# Fitting a minibinder to a Myxococcales cupin domain

The site on this cupin domain protein from Myxococcales mixed two kinds of chemistry. Its strands offered nonpolar side chains, which generally favor close packing away from water, while lysines, arginines and histidines lay among them and in the nearby loops. A binder had to cover the nonpolar surface without leaving polar groups buried and unpaired.

Target sequence: MNEPLEITPETFHGWQLDPIIDELLASEPTSREGKSARTLAKTPALTVVLTVLRQGQQLHEHRAPAPALVVPLRGEVVFEHDNESATVGVDGRQVLAMGQGQTHRVEARTDSAFLLVLGPRQ

Starting binder, 86 residues: SKKEEEELSALEFELYQMASSPSADVNKIIKAAEKKLKKFEKEGASKKVLKKLKKYIKELKKYKKNPKKYGKLADFVFSLFFLPSN

Modelled complex:
């Protein structure tokens, strides 16, 4: 089931993320570009996206489109903003919050997976 | 300018919302992006903003030509706007 879940007051849904991460890491876009994403859930107030990066993948500087949490599921990724860095890694249980509009660059130190949880735009 | 970059960021999020809806239509997304490009051009927006938006339109047109190659529209759009790479 690849359609994003619309979360309503009737929703009660659990994901098994490991098979999805394995699928994304083996996928053609990830092989070709070193990255891919899957939108898991979307409501007016909440967007949840599963993202995978191959080791060494770098994301160019760009802005956070909404208030965001970055929650690690596998491996370790470094986020940089204005010469400050934050490690987001599963072994260290490191979570990052980013405000809307913050510029950031990203580098995956390992094959990595994380959830991006986006709030509403402010 | 900073205001133009904020407007582009708002557009990116809006287009992603359109791409992730059940009634998503890549043609409407391209049209919305082209309309905003014309407005930015008339207002004399920076070359950086224009270049980004032109790149987005080019990539969306590639998707339109071969959607099965690129997968789900929402995932393609998210990666294009929010996971920029070399």
């Amino acid at each position: 089931m690849n359609e994003p879940l619309e979360i309503t007051p009737e929703t009660f849904h659990g994901w098994q993320l490991d098979p999805i991460i394995d699928e994304l890491l083996a996928s053609e876009p990830t092989s070709r570009e070193g990255k891919s994403a899957r939108t898991l859930a979307k409501t007016p107030a909440l967007t949840v996206v599963l993202t995978v990066l191959r080791q060494g993948q770098q994301l160019h500087e760009h802005r956070a489109p909404a208030p965001a949490l970055v929650v690690p599921l596998r491996g370790e990724v470094v986020f940089e903003h204005d010469n400050e860095s934050a490690t987001v890694g599963v072994d260290g249980r490191q979570v990052l919050a980013m405000g809307q509009g913050q510029t950031h660059r990203v580098e995956a130190r390992t094959d990595s997976a994380f959830l991006l949880v986006l709030g509403p735009r402010q | 300018s900073k205001k133009e970059e904020e407007e582009l960021s708002a557009l990116e999020f809006e287009l992603y919302q359109m791409a992730s809806s059940p009634s998503a239509d890549v043609n409407k997304i391209i049209k919305a992006a082209e309309k905003k490009l014309k407005k930015f051009e008339k207002e004399g927006a920076s070359k950086k903003v224009l270049k980004k938006l032109k790149k987005y339109i080019k990539e969306l047109k590639k998707y339109k030509k071969n959607p099965k190659k690129y997968g789900k529209l929402a995932d393609f759009v998210f990666s294009l706007f929010f996971l920029p790479s070399n």

The structures and outcomes described here came from computational prediction, not measurement, and real binding may differ. In each round a script made several changes to the running best, and the variant was compared with that design. Residues marked "target" belong to the cupin, and all others to the binder.

## Round 1: Q17N/Y70M/D75S

Q17, in the first helix, hydrogen-bonded to target K42, and loop residue Y70 grazed target R32. D75, in the fourth helix, formed a salt bridge with target R38 and a hydrogen bond to the target T39 backbone.

The changes were predicted to be very damaging, and no reliable pose emerged. Serine lacks aspartate's charge and asparagine has less reach than glutamine, so either may have weakened a polar anchor.

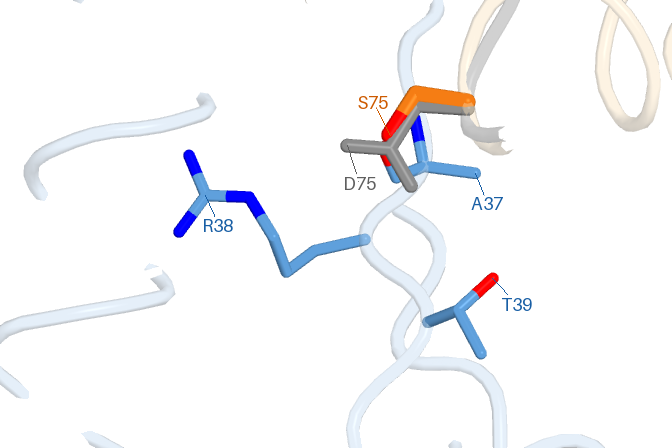
D75S overlaid on the earlier pose near target A37, R38 and T39, with the old side chain gray, the new one orange and target residues blue. Dashes in these pictures mark polar contacts in a single prediction; the text follows the consensus of the predictions, so the two can differ.

## Round 2: S20Q/F78L/S85G

S20 in the first helix rested against target K42, and F78 in the fourth covered target A37, V49 and L116. S85, in the C-terminal tail, hydrogen-bonded to target K35.

This set was predicted to be tolerated, without displacing the starting design. Q20 gained a hydrogen bond to target T39, while Q17 lost target K42 and G85 made only glancing contact. L78 kept target A37 and V49, and F82 took over target L116, perhaps compensating for the smaller leucine.

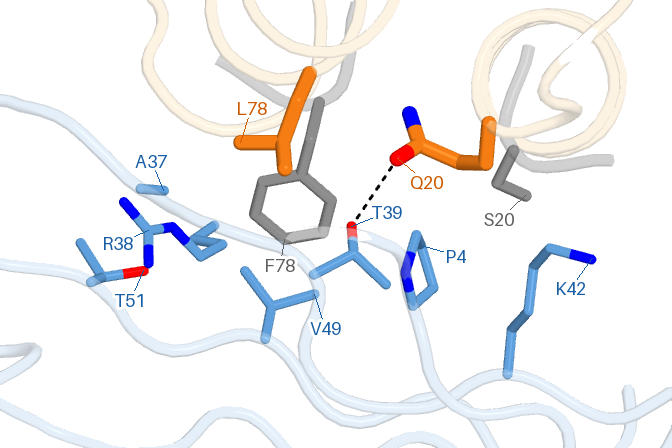
F78L and S20Q with target A37, R38, T39, K42 and V49.

## Round 3: F82A/P84W

F82, in the fourth helix, packed against target P65. P84 in the tail lay against target H60 and H62, sharing a backbone hydrogen bond with the former.

The variant was a far poorer predicted binder and could not be placed with confidence. Alanine removed a broad packing surface, and tryptophan exchanged a compact, rigid residue for a bulky one. Either could have unseated this end of the binder.

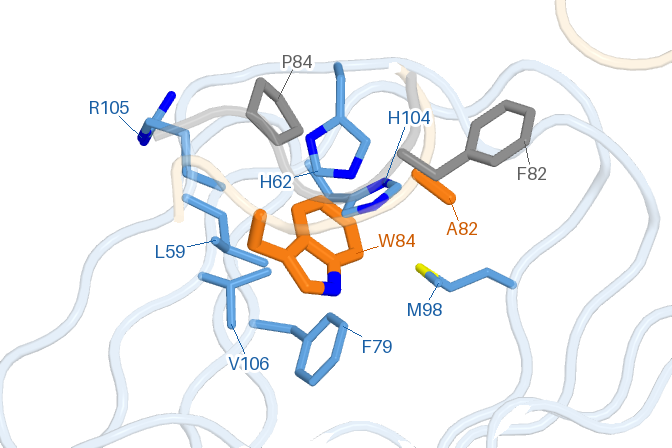
P84W and F82A overlaid on the earlier pose near target L59, H62 and H104.

## Round 4: Q17E/K72P/S85D

Q17 and S85 hydrogen-bonded to target K42 and K35, respectively. Loop residue K72 touched target N2 and paired with target E3.

The prediction found these changes harmless, and the running best stood. E17 and D85 each formed a salt bridge with the neighboring target lysine, while P72 had no lasting contact. Exposed salt bridges compete with water and may have added little over the bonds they replaced.

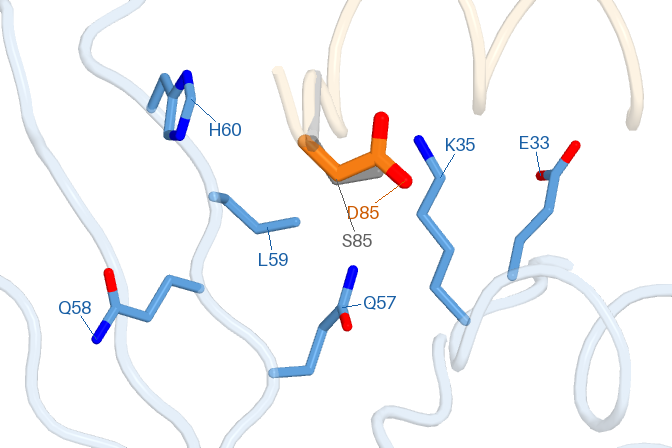
S85D with target K35, Q57, L59 and H60.

## Round 5: Y16L/A74N/L83D

Y16, in the first helix, hydrogen-bonded to target T39 and packed on target T47. A74 in the fourth helix brushed target T39, and L83 in the tail sat against target T51 and L59.

Together they were predicted to be severely harmful, leaving no dependable pose. Aspartate put a charge where leucine had packed, and position 16 lost its hydroxyl. Both were plausible causes.

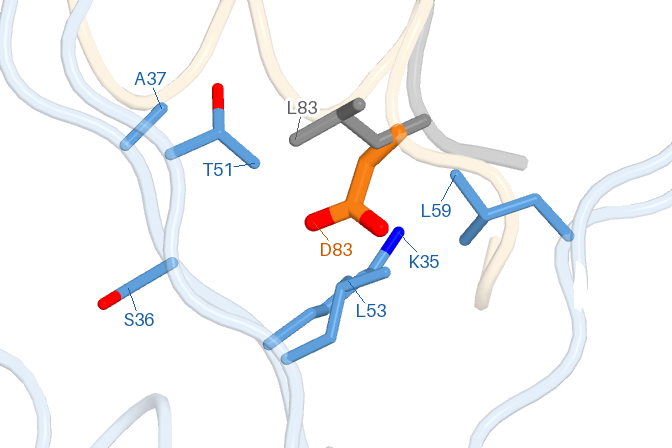
L83D overlaid on the earlier pose near target K35, T51 and L59.

## Round 6: A74P/P84N

A74 had only slight contact with target T39, whereas P84 packed against target H60 and H62.

The result was a poorer predicted binder. P74 reached target P4, but N84 merely skimmed the surface, and the backbone bonds from both 84 and N86 to target H60 disappeared. Proline's ring had probably held the tail in a suitable shape, though the new proline may also have strained the fourth helix.

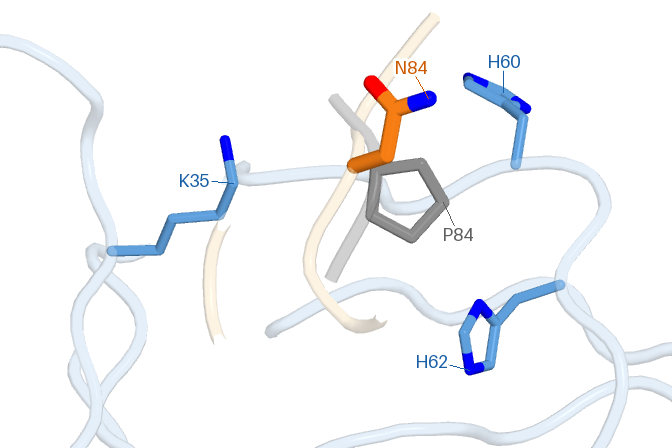
P84N with target K35, H60 and H62.

## Round 7: Y16G/A74F

Y16 engaged target T39 and T47, and A74 lay at the edge of target T39.

The pair was predicted to be highly damaging, with no trustworthy complex. Glycine removed the tyrosine's ring and hydroxyl and tends to loosen helices. Phenylalanine may also have been too large for the space at 74.

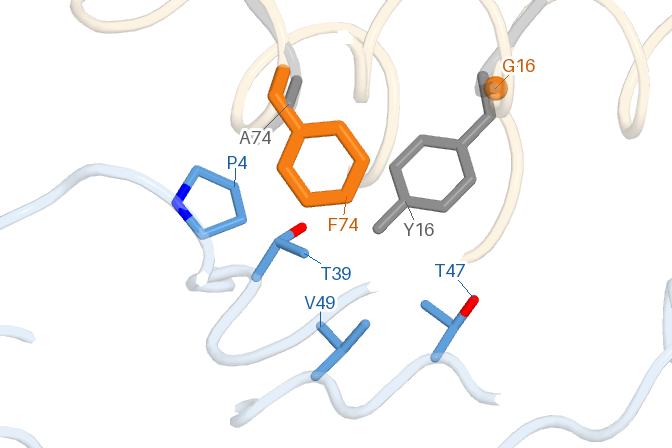
A74F and Y16G overlaid on the earlier pose near target T39, T47 and V49.

## Round 8: E4D/S20A/S79N

E4, in the first helix, had no regular partner on the target. S20 touched target K42, and S79 in the fourth helix hydrogen-bonded to target K35.

These changes were predicted to be advantageous, and all three entered the running best. N79 packed against target K35 and added a hydrogen bond to its backbone. A20 kept its contact and D4 still had none, while Q17 gained a bond to target T47 and S85 lost its bond to target K35.

Asparagine's amide can both donate and accept hydrogen bonds, which may suit this exposed strand. Alanine's preference for helices could also have contributed.

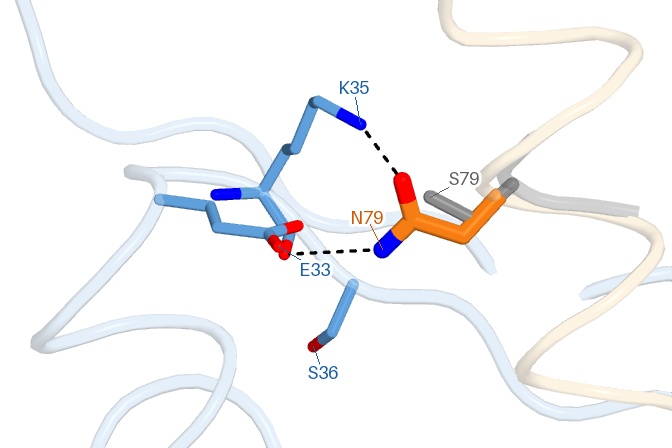
S79N with target E33, K35 and S36.

## Round 9: K69G/G71L

K69 and G71 lay in the loop before the fourth helix, and neither touched the target consistently.

Changing them gave a much poorer predicted binder. L71 reached target P29, but D75 lost its salt bridge with target R38 and N79 lost both hydrogen bonds to target K35. Glycine allows backbone angles that leucine disfavors, so the altered loop may have shifted the following helix.

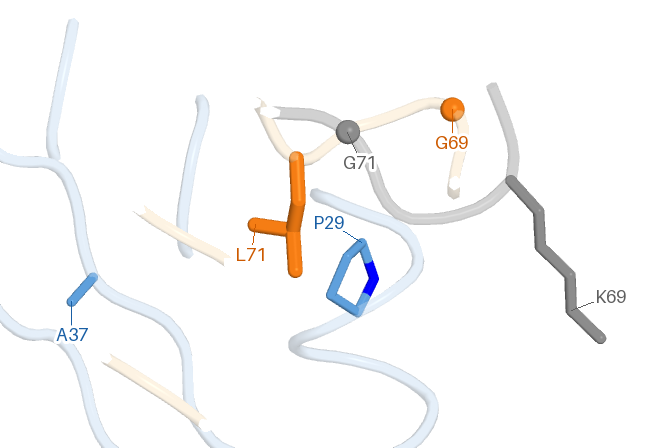
G71L and K69G with target P29 and A37.

## Round 10: E6Q/S21F/S85P

E6 in the first helix grazed target R121, and S21 just past that helix grazed target K42. S85 rested on target K35.

The combination was predicted to be very harmful, and the binder had no convincing placement. Since glycine and aspartate had been accepted at 85, losing the hydroxyl was an unlikely cause. Proline may have restricted the tail, or F21 may have crowded the interface.

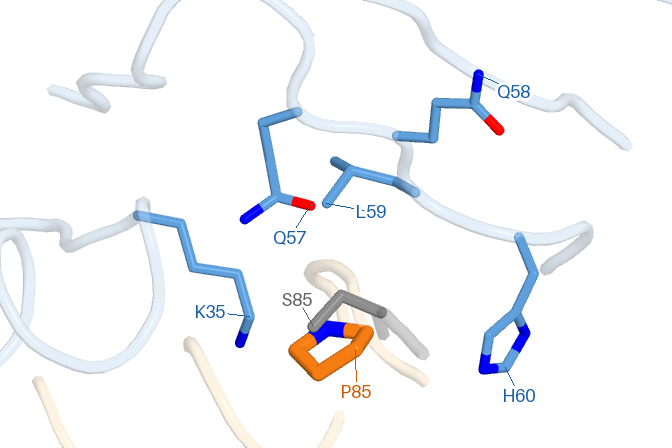
S85P overlaid on the earlier pose near target K35, L59 and H60.

## Round 11: F13W/F78Y

F13, in the first helix, packed against target P65, A66 and R121. F78 covered target A37, V49 and L116.

Both larger rings were predicted to be tolerated, leaving the running best in place. W13 additionally reached target T47 and L118, and Y78 kept the same partners, while Q17 lost its bond to target T47. There was evidently room for more bulk, but the wider contact brought no clear gain.

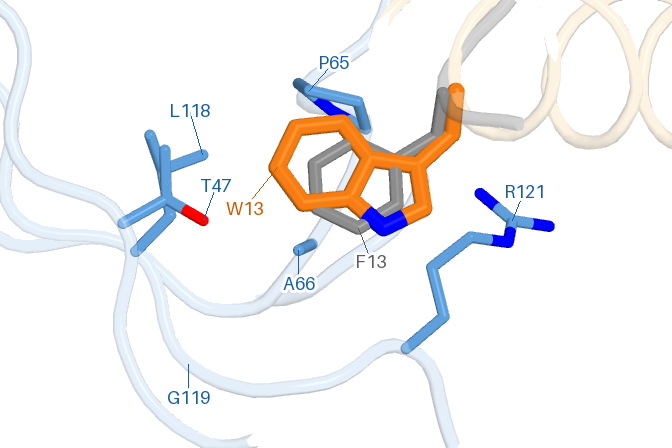
F13W with target T47, P65, A66, L118 and R121.

## Round 12: S9F/A10F/F82Y

In the first helix, S9 skimmed target R63, A64, P65 and R121, and A10 skimmed target R121. F82 packed on target P65.

A far poorer predicted binder resulted, with no well-defined pose. Two new rings may have pushed the helix away from the target loops, or the hydroxyl of Y82 may have lacked a partner.

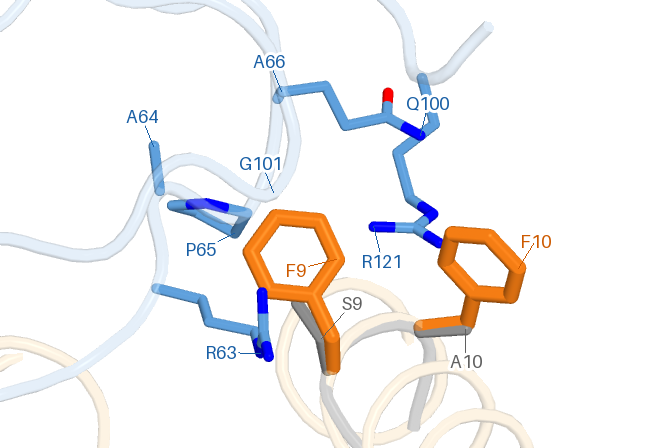
S9F and A10F overlaid on the earlier pose near target R63, P65 and R121.

## Round 13: Y16P/A74L

Y16 packed on target T47 and bonded to target T39, which A74 touched lightly.

The changes were predicted to be severely damaging, and no pose was credible. Proline removed the tyrosine's contacts and probably disrupted the first helix. As in rounds 5 and 7, position 74 grew at the same time, so the two effects could not be separated.

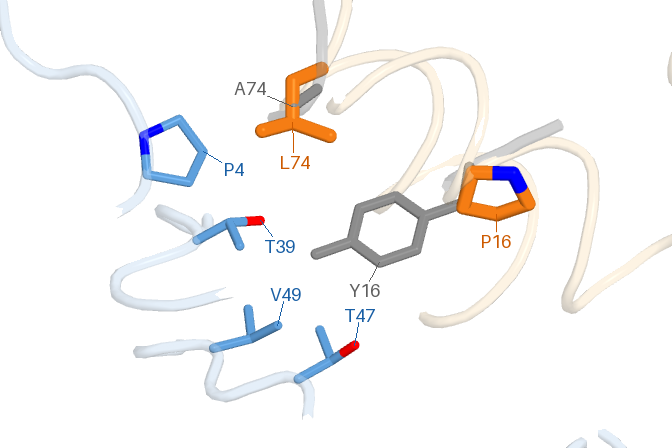
Y16P and A74L with target P4, T39, T47 and V49.

## Round 14: A10E/K72S

A10 sat at the fringe of target R121, and K72 leaned on target N2.

This pair was predicted to be harmless but was not carried forward. E10 packed against target R121 without forming a salt bridge, S72 lost touch with the target, and D75 lost its salt bridge to target R38. As in round 4, the lysine at 72 appeared dispensable.

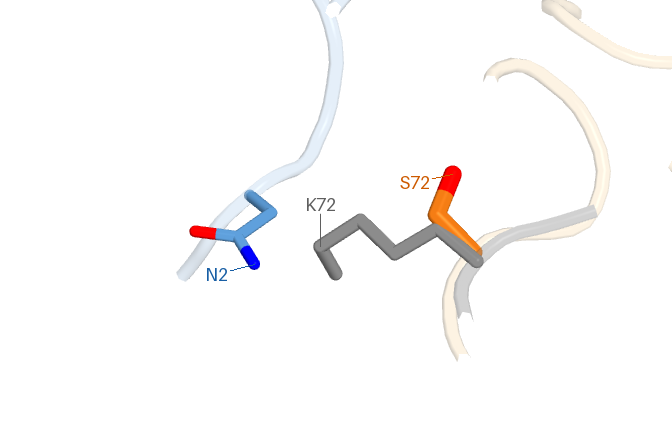
K72S with target N2.

## Round 15: E5D/A20M/N79Q

E5 in the first helix formed a salt bridge with target R63, and A20 touched target K42. N79 bonded to both the side chain and backbone of target K35.

The set was predicted to be strongly harmful, and the binder adopted a different pose. M20 now met target H62 and R63, Q79 met target R121, and D5 grazed the target's N-terminus. Altered side-chain lengths may have spoiled the original fit, but the relocated contacts did not show which change was responsible.

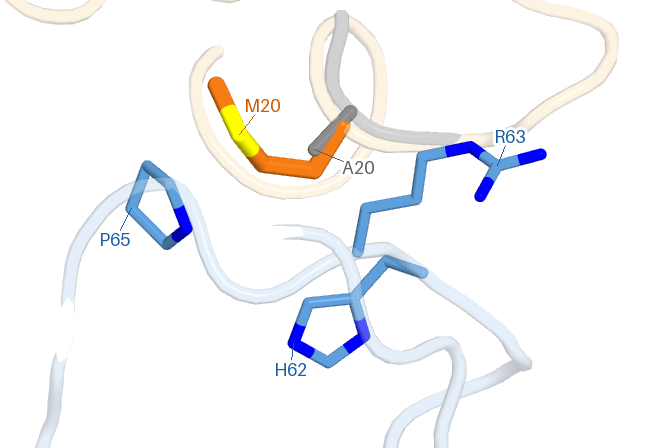
A20M with target H62, R63 and P65, the old binder overlaid on the new pose.

## Round 16: K2Y/Q17F/F78L

K2, near the binder's N-terminus, brushed target R63. Q17 touched target K42 and bonded to target T47, and F78 covered target A37, V49 and L116.

The variant was a much poorer predicted binder and lacked a reliable pose. Because F78L had been tolerated in round 2, albeit with different companions, suspicion fell more on the new aromatics. F17 in particular put a large nonpolar ring in a polar spot.

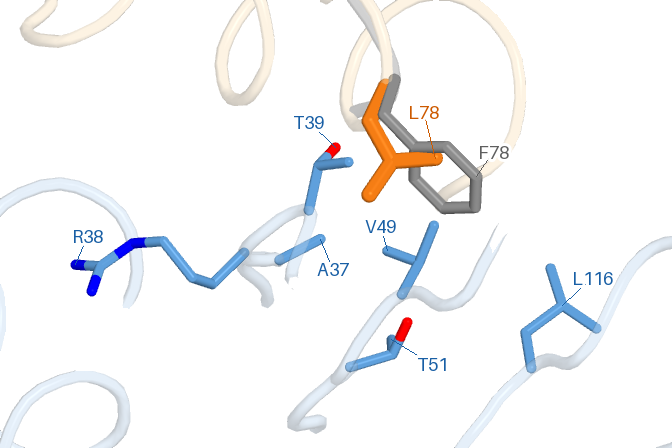
F78L overlaid on the earlier pose near target A37, V49 and L116.

## Round 17: A24K/P84N

A24, in the loop after the first helix, had no persistent target contact. P84 held target H60 and H62.

These changes were predicted to be harmful. K24 gained a salt bridge with target E3, but N84 hardly reached target H60, and N79 lost its packing and its bond to the backbone of target K35. This echoed round 6 with a different companion change, strengthening the inference that proline organized the tail.

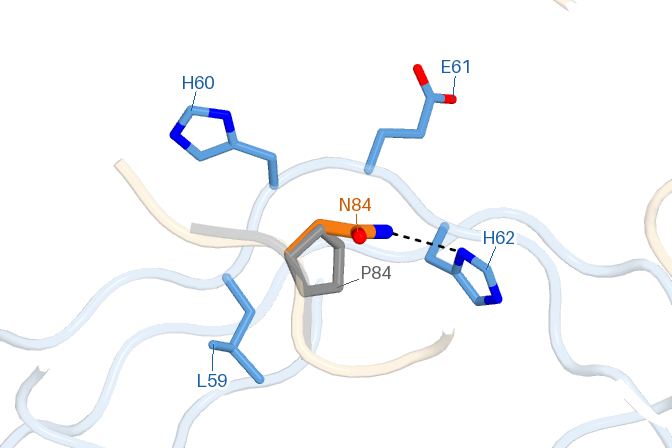
P84N with target L59, H60 and H62.

## Round 18: E5F/F82E

E5 paired with target R63, and F82 lay against target P65.

The exchange was predicted to be highly damaging, with no confident placement. It removed a charge partner from an arginine and brought a charge to a nonpolar contact. Either mismatch could have been enough.

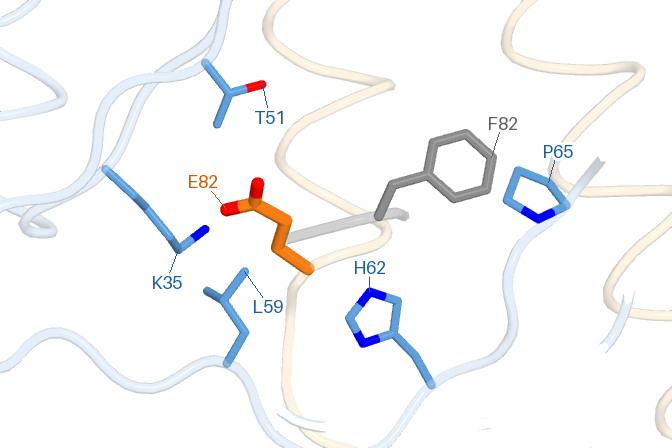
F82E overlaid on the earlier pose near target L59, H62 and P65.

## Round 19: K69G/K72N

In the loop before the fourth helix, K69 had no steady partner and K72 packed against target N2.

The variant was a better predicted binder and became the running best. N72 hydrogen-bonded to the target N2 backbone, and G69 lay lightly against target E28 and P29. K68 gained a backbone hydrogen bond to target R32 and Y70 packed on target P29, although Q17 lost its bond to target T47 and N79 its packing on target K35.

The loop seemed to have settled closer to the target. K69G had also appeared in round 9, so that setback probably involved G71L, while the gain here belonged to the pair.

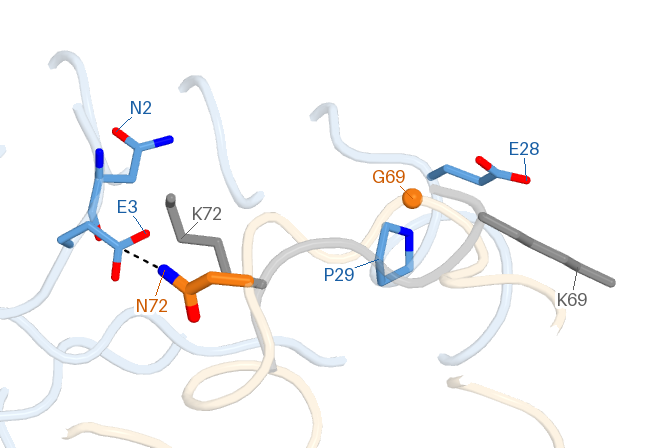
K72N and K69G with target N2, E3, E28 and P29.

## The final design

The best design overall carried E4D/S20A/S79N from round 8 and K69G/K72N from round 19. It was a far better predicted binder than the start, with a confidently modelled interface.

Final sequence: SKKDEEELSALEFELYQMAASPSADVNKIIKAAEKKLKKFEKEGASKKVLKKLKKYIKELKKYKKNPKGYGNLADFVFNLFFLPSN

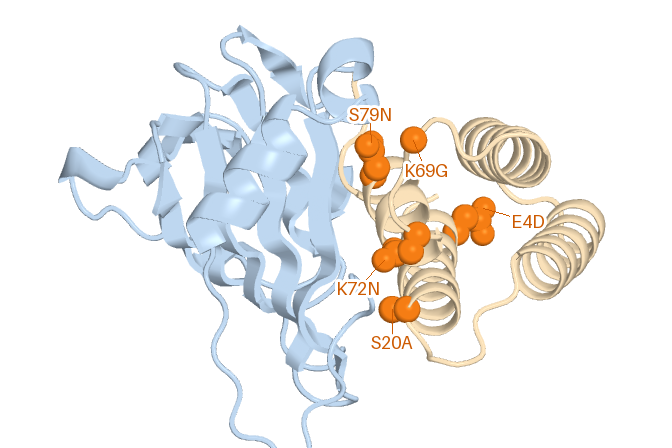
The final complex, with the target pale blue, the binder pale orange and side chains that differ from the start as orange spheres.

## What this target wants

The predictions favored a nonpolar center, with F13 and F82 against target P65, F78 over target A37, V49 and L116, and L83 against target T51 and L59. Positions 13 and 78 accepted other large side chains. Every variant that replaced Y16, F82 or L83 lost a reliable pose, although each carried other changes too.

Around that center, they favored polar groups with the appropriate reach: E5 for target R63, the Y16 hydroxyl for target T39, D75 for target R38 and the T39 backbone, and N79 for target K35. Glutamine or glutamate suited position 17, and alanine suited 20 and 74. The tail did best with proline at 84 beside target H60 and H62, and the loop with G69, G71 and N72.

The predictions argued against combinations that put charge at 82 or 83, proline within the helices, or large nonpolar groups at edge positions such as 9, 10, 17 and 21. New salt bridges and wider contacts did not ensure better predicted binding. Both gains came with modest side chains that added hydrogen bonds to the target's backbone while the nonpolar center stayed intact.